A binder at this site had to solve a mixed chemical problem: the target, a DUF6378 domain-containing protein, presented helices on which oily side chains lay beside polar and charged ones. Covering the first kind releases water favorably, whereas burying the second is costly unless new hydrogen bonds are supplied. Nothing here was assayed: all structures and effects on binding were a model's predictions.

Target sequence: MWRSIMEIRDILNEREKTHGDYRSHAAITQALKADMQCQSSWSSLPEHQRESLDMIAHKIGRILAGDPDFRDHWADIAGYATLSADRCTK

Starting nanobody: QVQLVETGGGLVQAGGSLRLSCVASGGTDGIVAVGWFRQAPGKERDFVAGINFVFGSIYYQDSVKGRFTISRDNAKNTVYLQMNSLKPEDTAVYYCKAFVLAEDDPDGAEDVWGRGTLVTVSS

The predicted pose of the binder on its target:
């Protein structure tokens, strides 16, 4: 059965019903990163911005996978955003 | 371990069509997205089309929009690239790539590439 291309969302929903983990944060994180990398501007970003966006995607994945009330996910997003902001020239 | 094999390449005249297949085997349950890339002689490997399985997003390089279609067959663990109205500039080795969740690391993923299939479009 070809599950990995088109039906990962359905697989995650089925697992949500049986395990109490509403969505795998890894699947959400890697899906966010895949879509960011499809933008034509991605390759022209400086490395520190790509790194910050990748780490922010990891925290978004944690929040959306059922752990939204953990303060450190939100604090980490602010931290990665600040690291890139501090290195901007404008 | 996920393995990808591309098939369906060959020689075709301009204006013709080909359908490429990317067959996945191994631990395919962890694949969250698949993309097609191509590498023309003397050039870097370029994105062609992709599909995100978690969000349902589908993307095409501008030069192939309206001519190429990415699709899947769940029963065969296969992603297709239907290539219509082929042009000589579409000549390249075509690769499929999968983003695969790491088995025991919820924060990890790996890229898996196929070996490629040659498409030659003659005028």
């Amino acid at each position: 059965m070809w599950r990995s291309i088109m039906e990962i969302r359905d697989i995650l929903n089925e697992r949500e019903k049986t395990h109490g983990d509403y969505r795998s944060h890894a699947a959400i994180t890697q899906a966010l990163k895949a879509d960011m990398q499809c933008q034509s501007s991605w390759s022209s970003l400086p490395e520190h911005q790509r790194e910050s966006l990748d780490m922010i995607a990891h925290k978004i994945g944690r929040i959306l996978a059922g752990d939204p009330d953990f303060r450190d996910h939100w604090a980490d997003i602010a931290g990665y955003a600040t690291l890139s902001a501090d290195r901007c020239t404008k | 371990q996920v393995q990808l094999v591309e098939t369906g390449g060959g020689l075709v005249q301009a204006g013709g069509s080909l359908r490429l297949s990317c067959v996945a085997s191994g631990g395919t349950d962890g694949i969250v997205a698949v993309g097609w890339f191509r590498q023309a002689p003397g050039k870097e490997r370029d994105f062609v089309a992709g599909i995100n399985f978690v969000f349902g997003s589908i993307y095409y390089q501008d030069s192939v929009k309206g001519r190429f279609t990415i699709s899947r067959d769940n029963a065969k663990n296969t992603v297709y690239l239907q290539m219509n109205s082929l042009k000589p500039e579409d000549t390249a080795v075509y690769y499929c790539k999968a983003f695969v969740l790491a088995e025991d690391d919820p924060d990890g993923a790996e890229d898996v590439w196929g070996r490629g299939t040659l498409v030659t479009v003659s005028s």

Numbering runs sequentially along each chain, with no antibody scheme. Each candidate was built on and compared with the template, the best design so far, initially the starting nanobody. Its binding loops are called CDR1, CDR2 and CDR3.

## Candidate 1: positions 51, 53 and 101

The binder received prolines in place of Ile51 and Phe53, CDR2 residues without steady target contact, and arginine in place of Leu101, which lay against the target's Ala26, Ala27 and Gln30. If tested, this candidate was expected to come out far behind the template. No reliable pose emerged. Prolines may have distorted the loop, or arginine may have suited the alanines poorly.

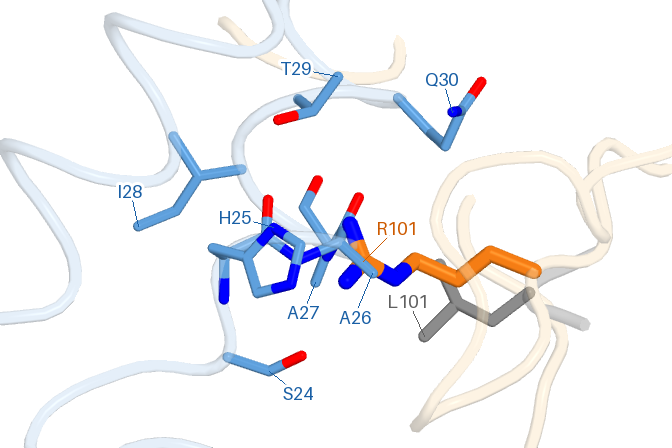
Arginine in place of Leu101, overlaid on the earlier pose near the target's Ala26, Ala27 and Gln30, with the old side chain gray, the new orange and the target blue. In every panel, a dashed line is a polar contact in that particular model; some don't hold up in repeat predictions, and the text doesn't count them.

## Candidate 2: positions 32, 53 and 56

Tryptophan came in place of the binder's Val32, which rested on the target's Gln30, with isoleucine in place of Phe53 and aspartate in place of Gly56, neither in steady contact. Under these replacements, predicted binding was far worse. The placement was uncertain, and tryptophan's bulk was only one possible cause.

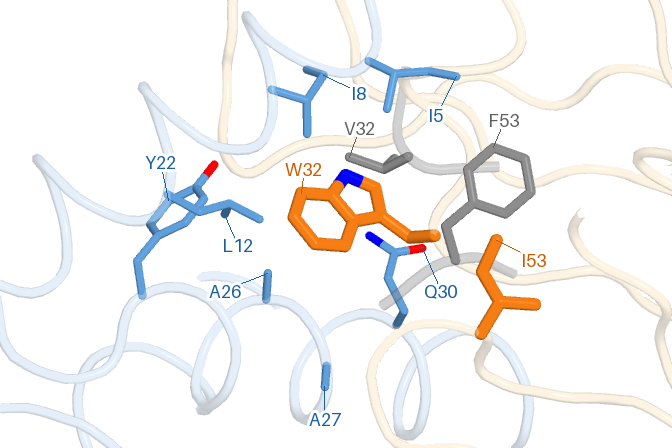
Tryptophan in place of Val32 and isoleucine in place of Phe53, with the target's Ile8, Ala27 and Gln30.

## Candidate 3: position 108

With methionine in place of Gly108, a CDR3 residue that grazed the target's Gln30, the computed verdict for binding was essentially no change. Methionine likewise only grazed Gln30, suggesting little to gain there. The pose shifted, and the binder's Arg72 left the target's Trp2. The template stayed.

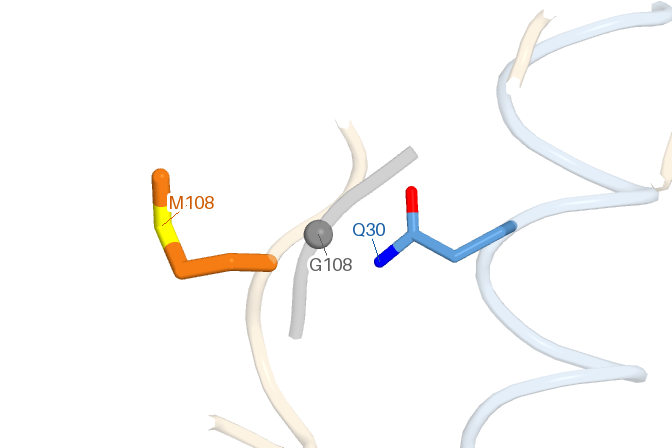
Methionine in place of Gly108, beside the target's Gln30.

## Candidate 4: position 32

Leucine was put in place of the binder's Val32, the CDR1 residue against the target's Gln30. It was predicted to finish behind the template and gave no dependable pose. Together with the tryptophan candidate, this hinted at limited room.

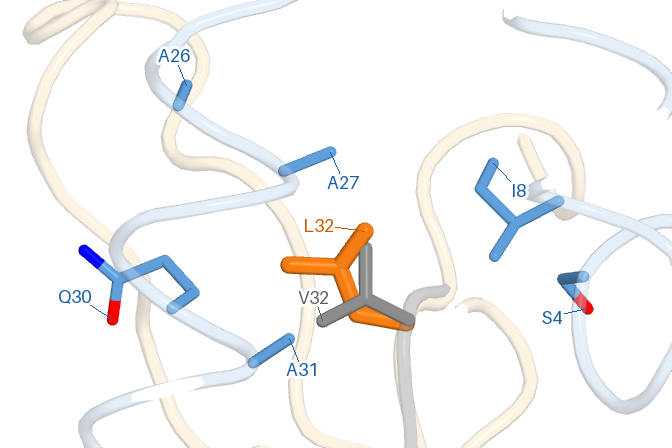
Leucine in place of Val32, overlaid on the earlier pose near the target's Ala27, Gln30 and Ala31.

## Candidate 5: position 106

Under lysine in place of Pro106, which brushed the target's His25 and Ala26 from CDR3, modelled binding was worse. The binder could not be placed with confidence. Proline restricts the backbone, so its removal may have loosened the loop.

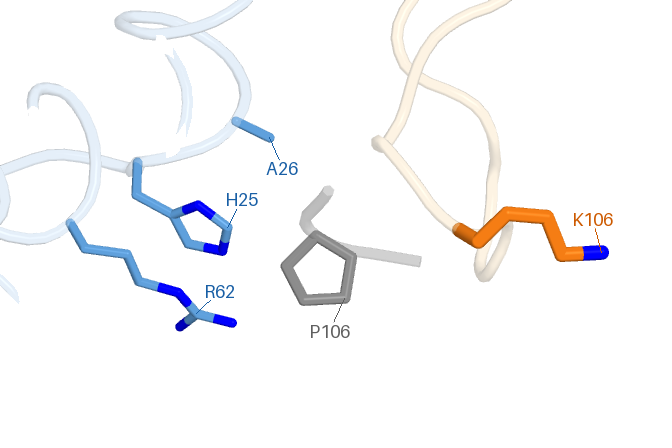
Lysine in place of Pro106, overlaid on the earlier pose near the target's His25, Ala26 and Arg62.

## Candidate 6: positions 29, 33 and 53

The binder took glutamate in place of Asp29, methionine in place of Ala33 and aspartate in place of Phe53. The first two old residues skimmed the target's Ile8 and Ala34 respectively, and the third had no steady partner. The predicted verdict was impaired binding. Without a trustworthy pose, contacts offered no explanation.

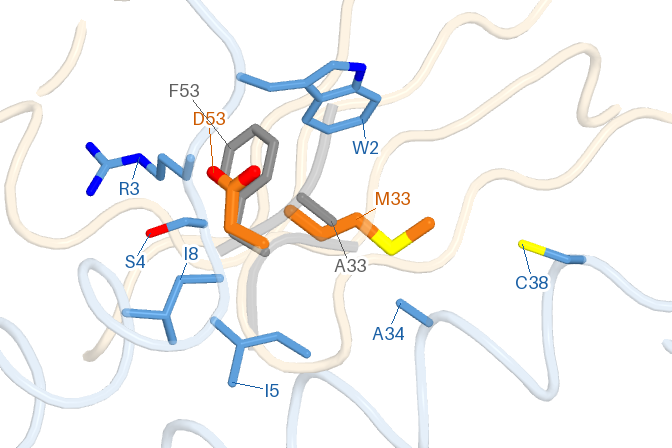
Aspartate in place of Phe53 and methionine in place of Ala33, with the target's Arg3, Ile8 and Ala34.

## Candidate 7: positions 53, 55 and 101

This binder carried tryptophan in place of Phe53, leucine in place of Phe55 and glutamine in place of Leu101. Phe55 had covered the target's Ala31 and Leu32, and Leu101 its Ala26, Ala27 and Gln30, while Phe53 had no lasting contact. The candidate was expected to trail the template. Its pose was unresolved, and reduced hydrophobic packing was a plausible cause.

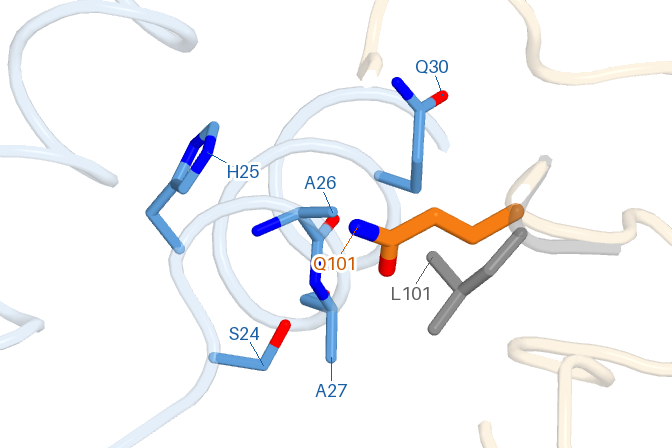
Glutamine in place of Leu101, overlaid on the earlier pose near the target's Ala26, Ala27 and Gln30.

## Candidate 8: position 55

Under leucine in place of the binder's Phe55 alone, at the contact with the target's Ala31 and Leu32, predicted binding was worse. Again no reliable pose appeared. Both side chains are hydrophobic, so the ring's broad face probably mattered.

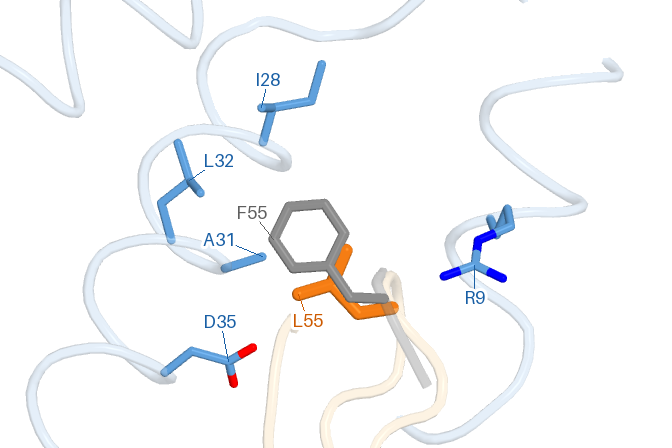
Leucine in place of Phe55, overlaid on the earlier pose near the target's Ala31 and Leu32.

## Candidate 9: position 54

With leucine in place of Val54, which met the target's Ile8 and Ala31 from CDR2, the computed verdict for binding was improvement. Leucine kept those partners and also reached the target's Leu12, Ala27 and Ile28, apparently filling a hydrophobic patch better. The pose shifted: the binder's Phe55 made a backbone hydrogen bond with the target's Arg3, and its Lys97 and Phe99 engaged the target's Gln37, while Arg72 left the target's Trp2. This became the template.

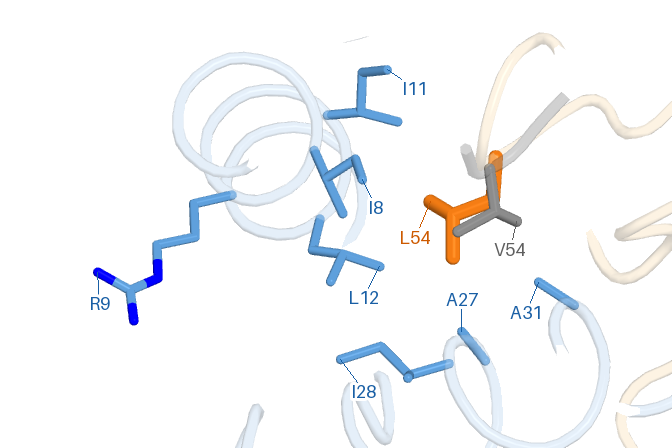
Leucine in place of Val54, among the target's Ile8, Leu12, Ala27, Ile28 and Ala31.

## Candidate 10: position 109

Serine was put in place of Ala109, a CDR3 residue set against the target's Gln30. It was expected to fall behind the template. Serine made only glancing contact, and the backbones of the binder's Val100, Ala102 and Pro106 lost hydrogen bonds to the target's Gln30, Arg23 and His25 respectively. The small nonpolar side chain had probably helped seat the loop.

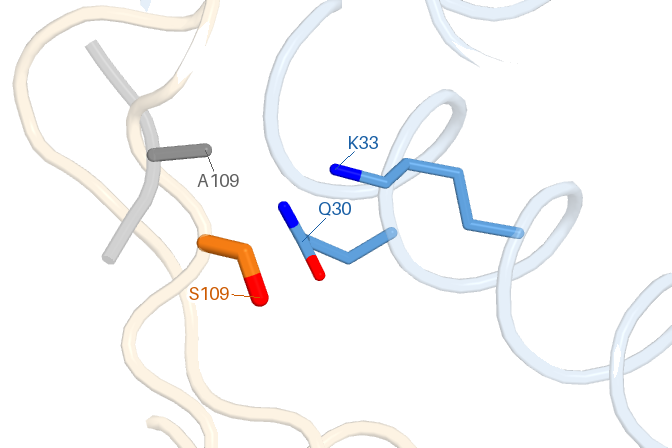
Serine in place of Ala109, near the target's Gln30 and Lys33.

## Candidate 11: positions 29, 30 and 99

The binder received glutamate in place of Asp29, serine in place of Gly30 and lysine in place of Phe99. Asp29 now leaned on the target's His19, Gly30 had no steady partner, and Phe99 covered the target's Ala34 and Gln37. Under these replacements, modelled binding was better, and all were carried forward.

Glu29 stayed on His19, Ser30 still lacked steady contact, and Lys99 hydrogen-bonded to Gln37. The binder's Tyr59 switched its hydrogen bond from the target's Asp35 to Gln39, and its Asp107 backbone bonded to the target's Gln30, though some packing elsewhere was lost. Lysine plausibly suited these polar surroundings, but no replacement could be credited alone.

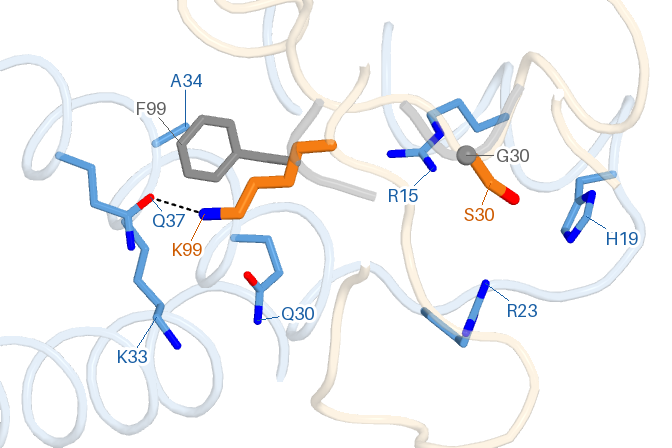
Lysine in place of Phe99 and serine in place of Gly30, with the target's His19, Ala34 and Gln37.

## Candidate 12: position 33

With threonine in place of Ala33, a CDR1 residue just brushing the target's Ala34, the predicted verdict for binding was improvement. Threonine touched Ala34 just as lightly, so the benefit seemed indirect. The binder's Tyr59 regained its hydrogen bond to the target's Asp35, and Lys99 traded the target's Gln37 for the backbone of its Gln30. This became the template.

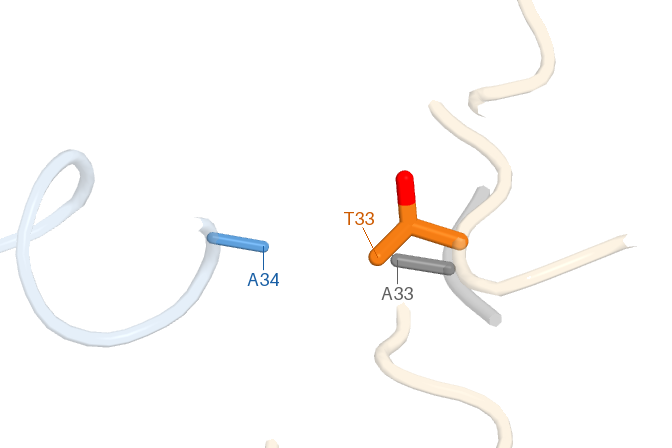
Threonine in place of Ala33, beside the target's Ala34.

## Candidate 13: position 56

Aspartate was put in place of the binder's Gly56, now at the fringe of the target's Met1 and Arg3. It was predicted to come out behind the template. Aspartate formed a salt bridge with Arg3, but the binder's Phe53 lost its backbone hydrogen bond to that residue, and Lys99 lost its bond to the target's Gln30 backbone. CDR2 may have needed glycine's conformational freedom.

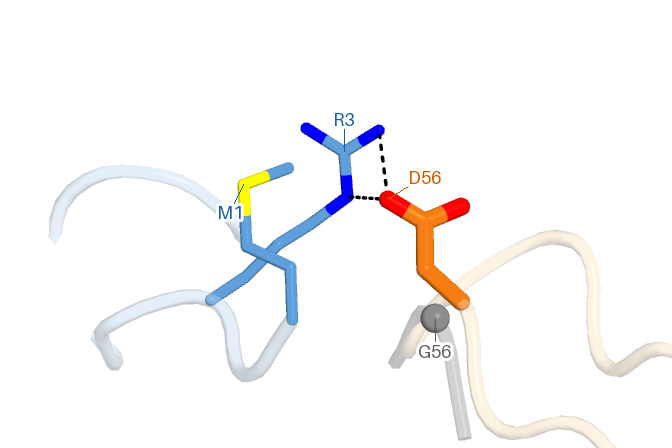
Aspartate in place of Gly56, near the target's Met1 and Arg3.

## Candidate 14: positions 33, 105 and 107

The binder took valine in place of Thr33, serine in place of Asp105 and tyrosine in place of Asp107. Thr33 had grazed the target's Ala34, and the Asp105 backbone had bonded to its Arg23. Asp107 had made hydrogen bonds to the target's His25 and Gln30 and a salt bridge with its Arg62. Under these replacements, computed binding was far worse.

Val33 pressed against Ala34, the Ser105 backbone bonded to the target's Tyr22, and Tyr107 lay on its His58. The binder's Tyr59 and Lys99 also lost hydrogen bonds. Losing the Asp107 network was a likely cause, though it was not isolated.

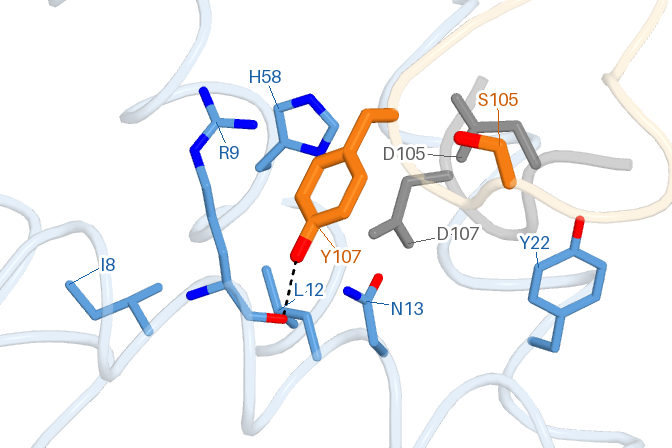
Tyrosine in place of Asp107 and serine in place of Asp105, with the old binder overlaid on the new pose near the target's Tyr22 and His58.

## Candidate 15: position 57

With phenylalanine in place of Ser57, which hydrogen-bonded from CDR2 to the target's Asp35, the predicted verdict for binding was severe impairment. The ring lay against the target's Trp2 and Asp35, and the binder's Tyr59 lost its bond to the target's Gln39. Covering a carboxylate while removing its hydrogen-bond donor was probably costly.

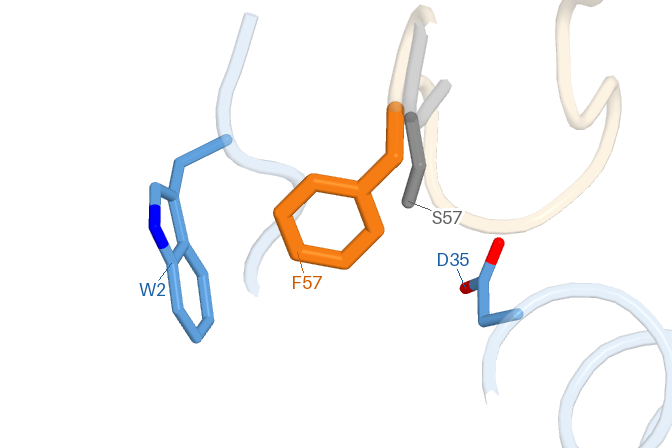
Phenylalanine in place of Ser57, against the target's Trp2 and Asp35.

## Candidate 16: positions 54, 55 and 99

This binder carried valine in place of Leu54, leucine in place of Phe55 and leucine in place of Lys99. Leu54 had contacted the target's Ile8, Leu12, Ile28 and Ala31, Phe55 its Ile8, Ala31 and Leu32, and Lys99 had hydrogen-bonded to its Gln30. The candidate was expected to trail the template.

Val54 retained only Ala31, Leu55 exchanged Ile8 for the target's Asp35, and Leu99 formed no hydrogen bonds. Some new packing elsewhere apparently did not compensate. The result agreed with the earlier single replacements at 54 and 55, leaving the share of position 99 unknown.

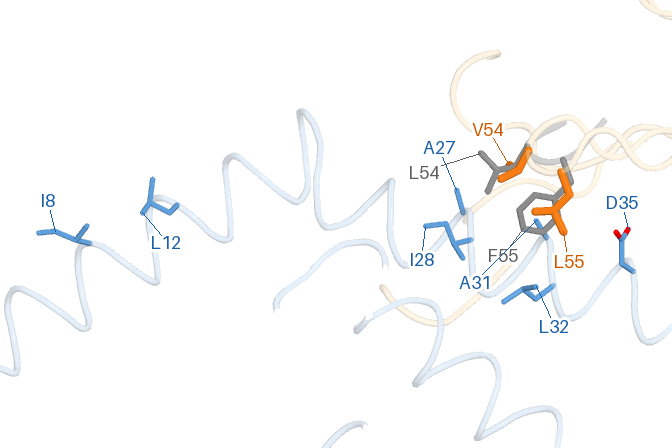
Valine in place of Leu54 and leucine in place of Phe55, near the target's Ile8, Leu12, Ala31 and Leu32.

## Candidate 17: position 54

Under phenylalanine in place of the binder's Leu54, which nestled among the target's Ile8, Leu12, Ile28 and Ala31, predicted binding was worse. The ring gained the target's Ala27 but lost Ile8 and Leu12, and backbone hydrogen bonds to the target's Arg3 and Arg23 disappeared. Shape seemed decisive, with valine too short and phenylalanine too bulky or flat.

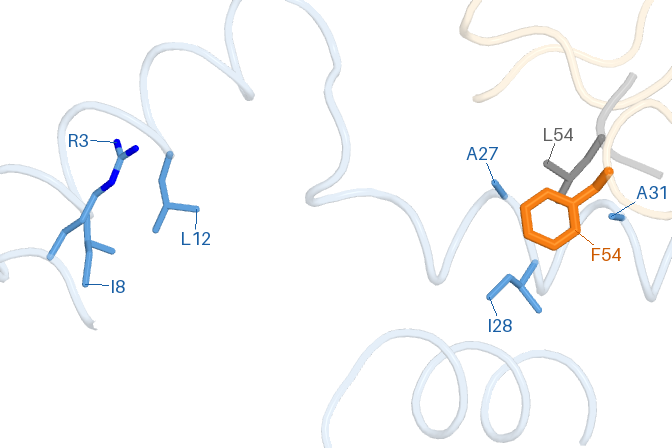
Phenylalanine in place of Leu54, among the target's Ile8, Leu12, Ala27, Ile28 and Ala31.

## What the target asked of a binder

The best design was candidate 12, carrying Glu29, Ser30, Thr33, Leu54 and Lys99. Its predicted binding was far better than the starting nanobody's, although its modelled interface was only moderately certain.

Final sequence: QVQLVETGGGLVQAGGSLRLSCVASGGTESIVTVGWFRQAPGKERDFVAGINFLFGSIYYQDSVKGRFTISRDNAKNTVYLQMNSLKPEDTAVYYCKAKVLAEDDPDGAEDVWGRGTLVTVSS

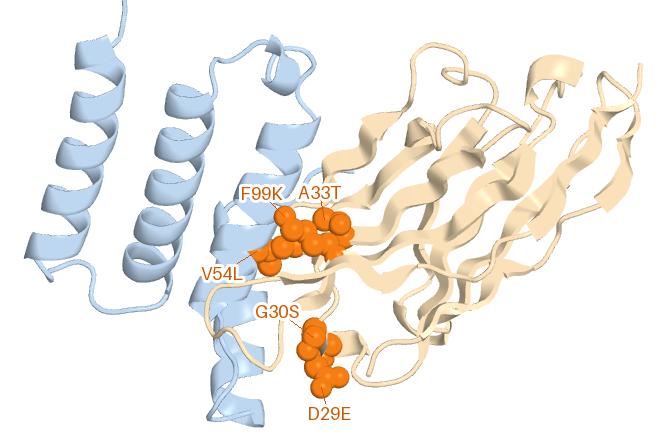
The final complex, with the target pale blue, the binder pale orange and side chains that differ from the start as orange spheres.

The predictions favored a fitted hydrophobic pair in CDR2, leucine at 54 and phenylalanine at 55, over the target's Ile8, Leu12, Ile28, Ala31 and Leu32. Beside it, the target's Asp35 took hydrogen bonds from the binder's Asn52, Ser57 and Tyr59. Around the target's Gln30, the predictions favored compact nonpolar residues at binder positions 32 and 109, with threonine at 33 helping indirectly. Lysine at 99 as a donor, leucine at 101 for packing and aspartate at 107 for the target's Arg62 also appeared suitable, although their evidence came from combined replacements.

The predictions argued against enlarging the binder's Val32, putting a ring at 54 or 57, making 109 polar, or giving up Gly56 or Pro106. Even a new salt bridge was a poor trade when existing backbone hydrogen bonds were lost with it.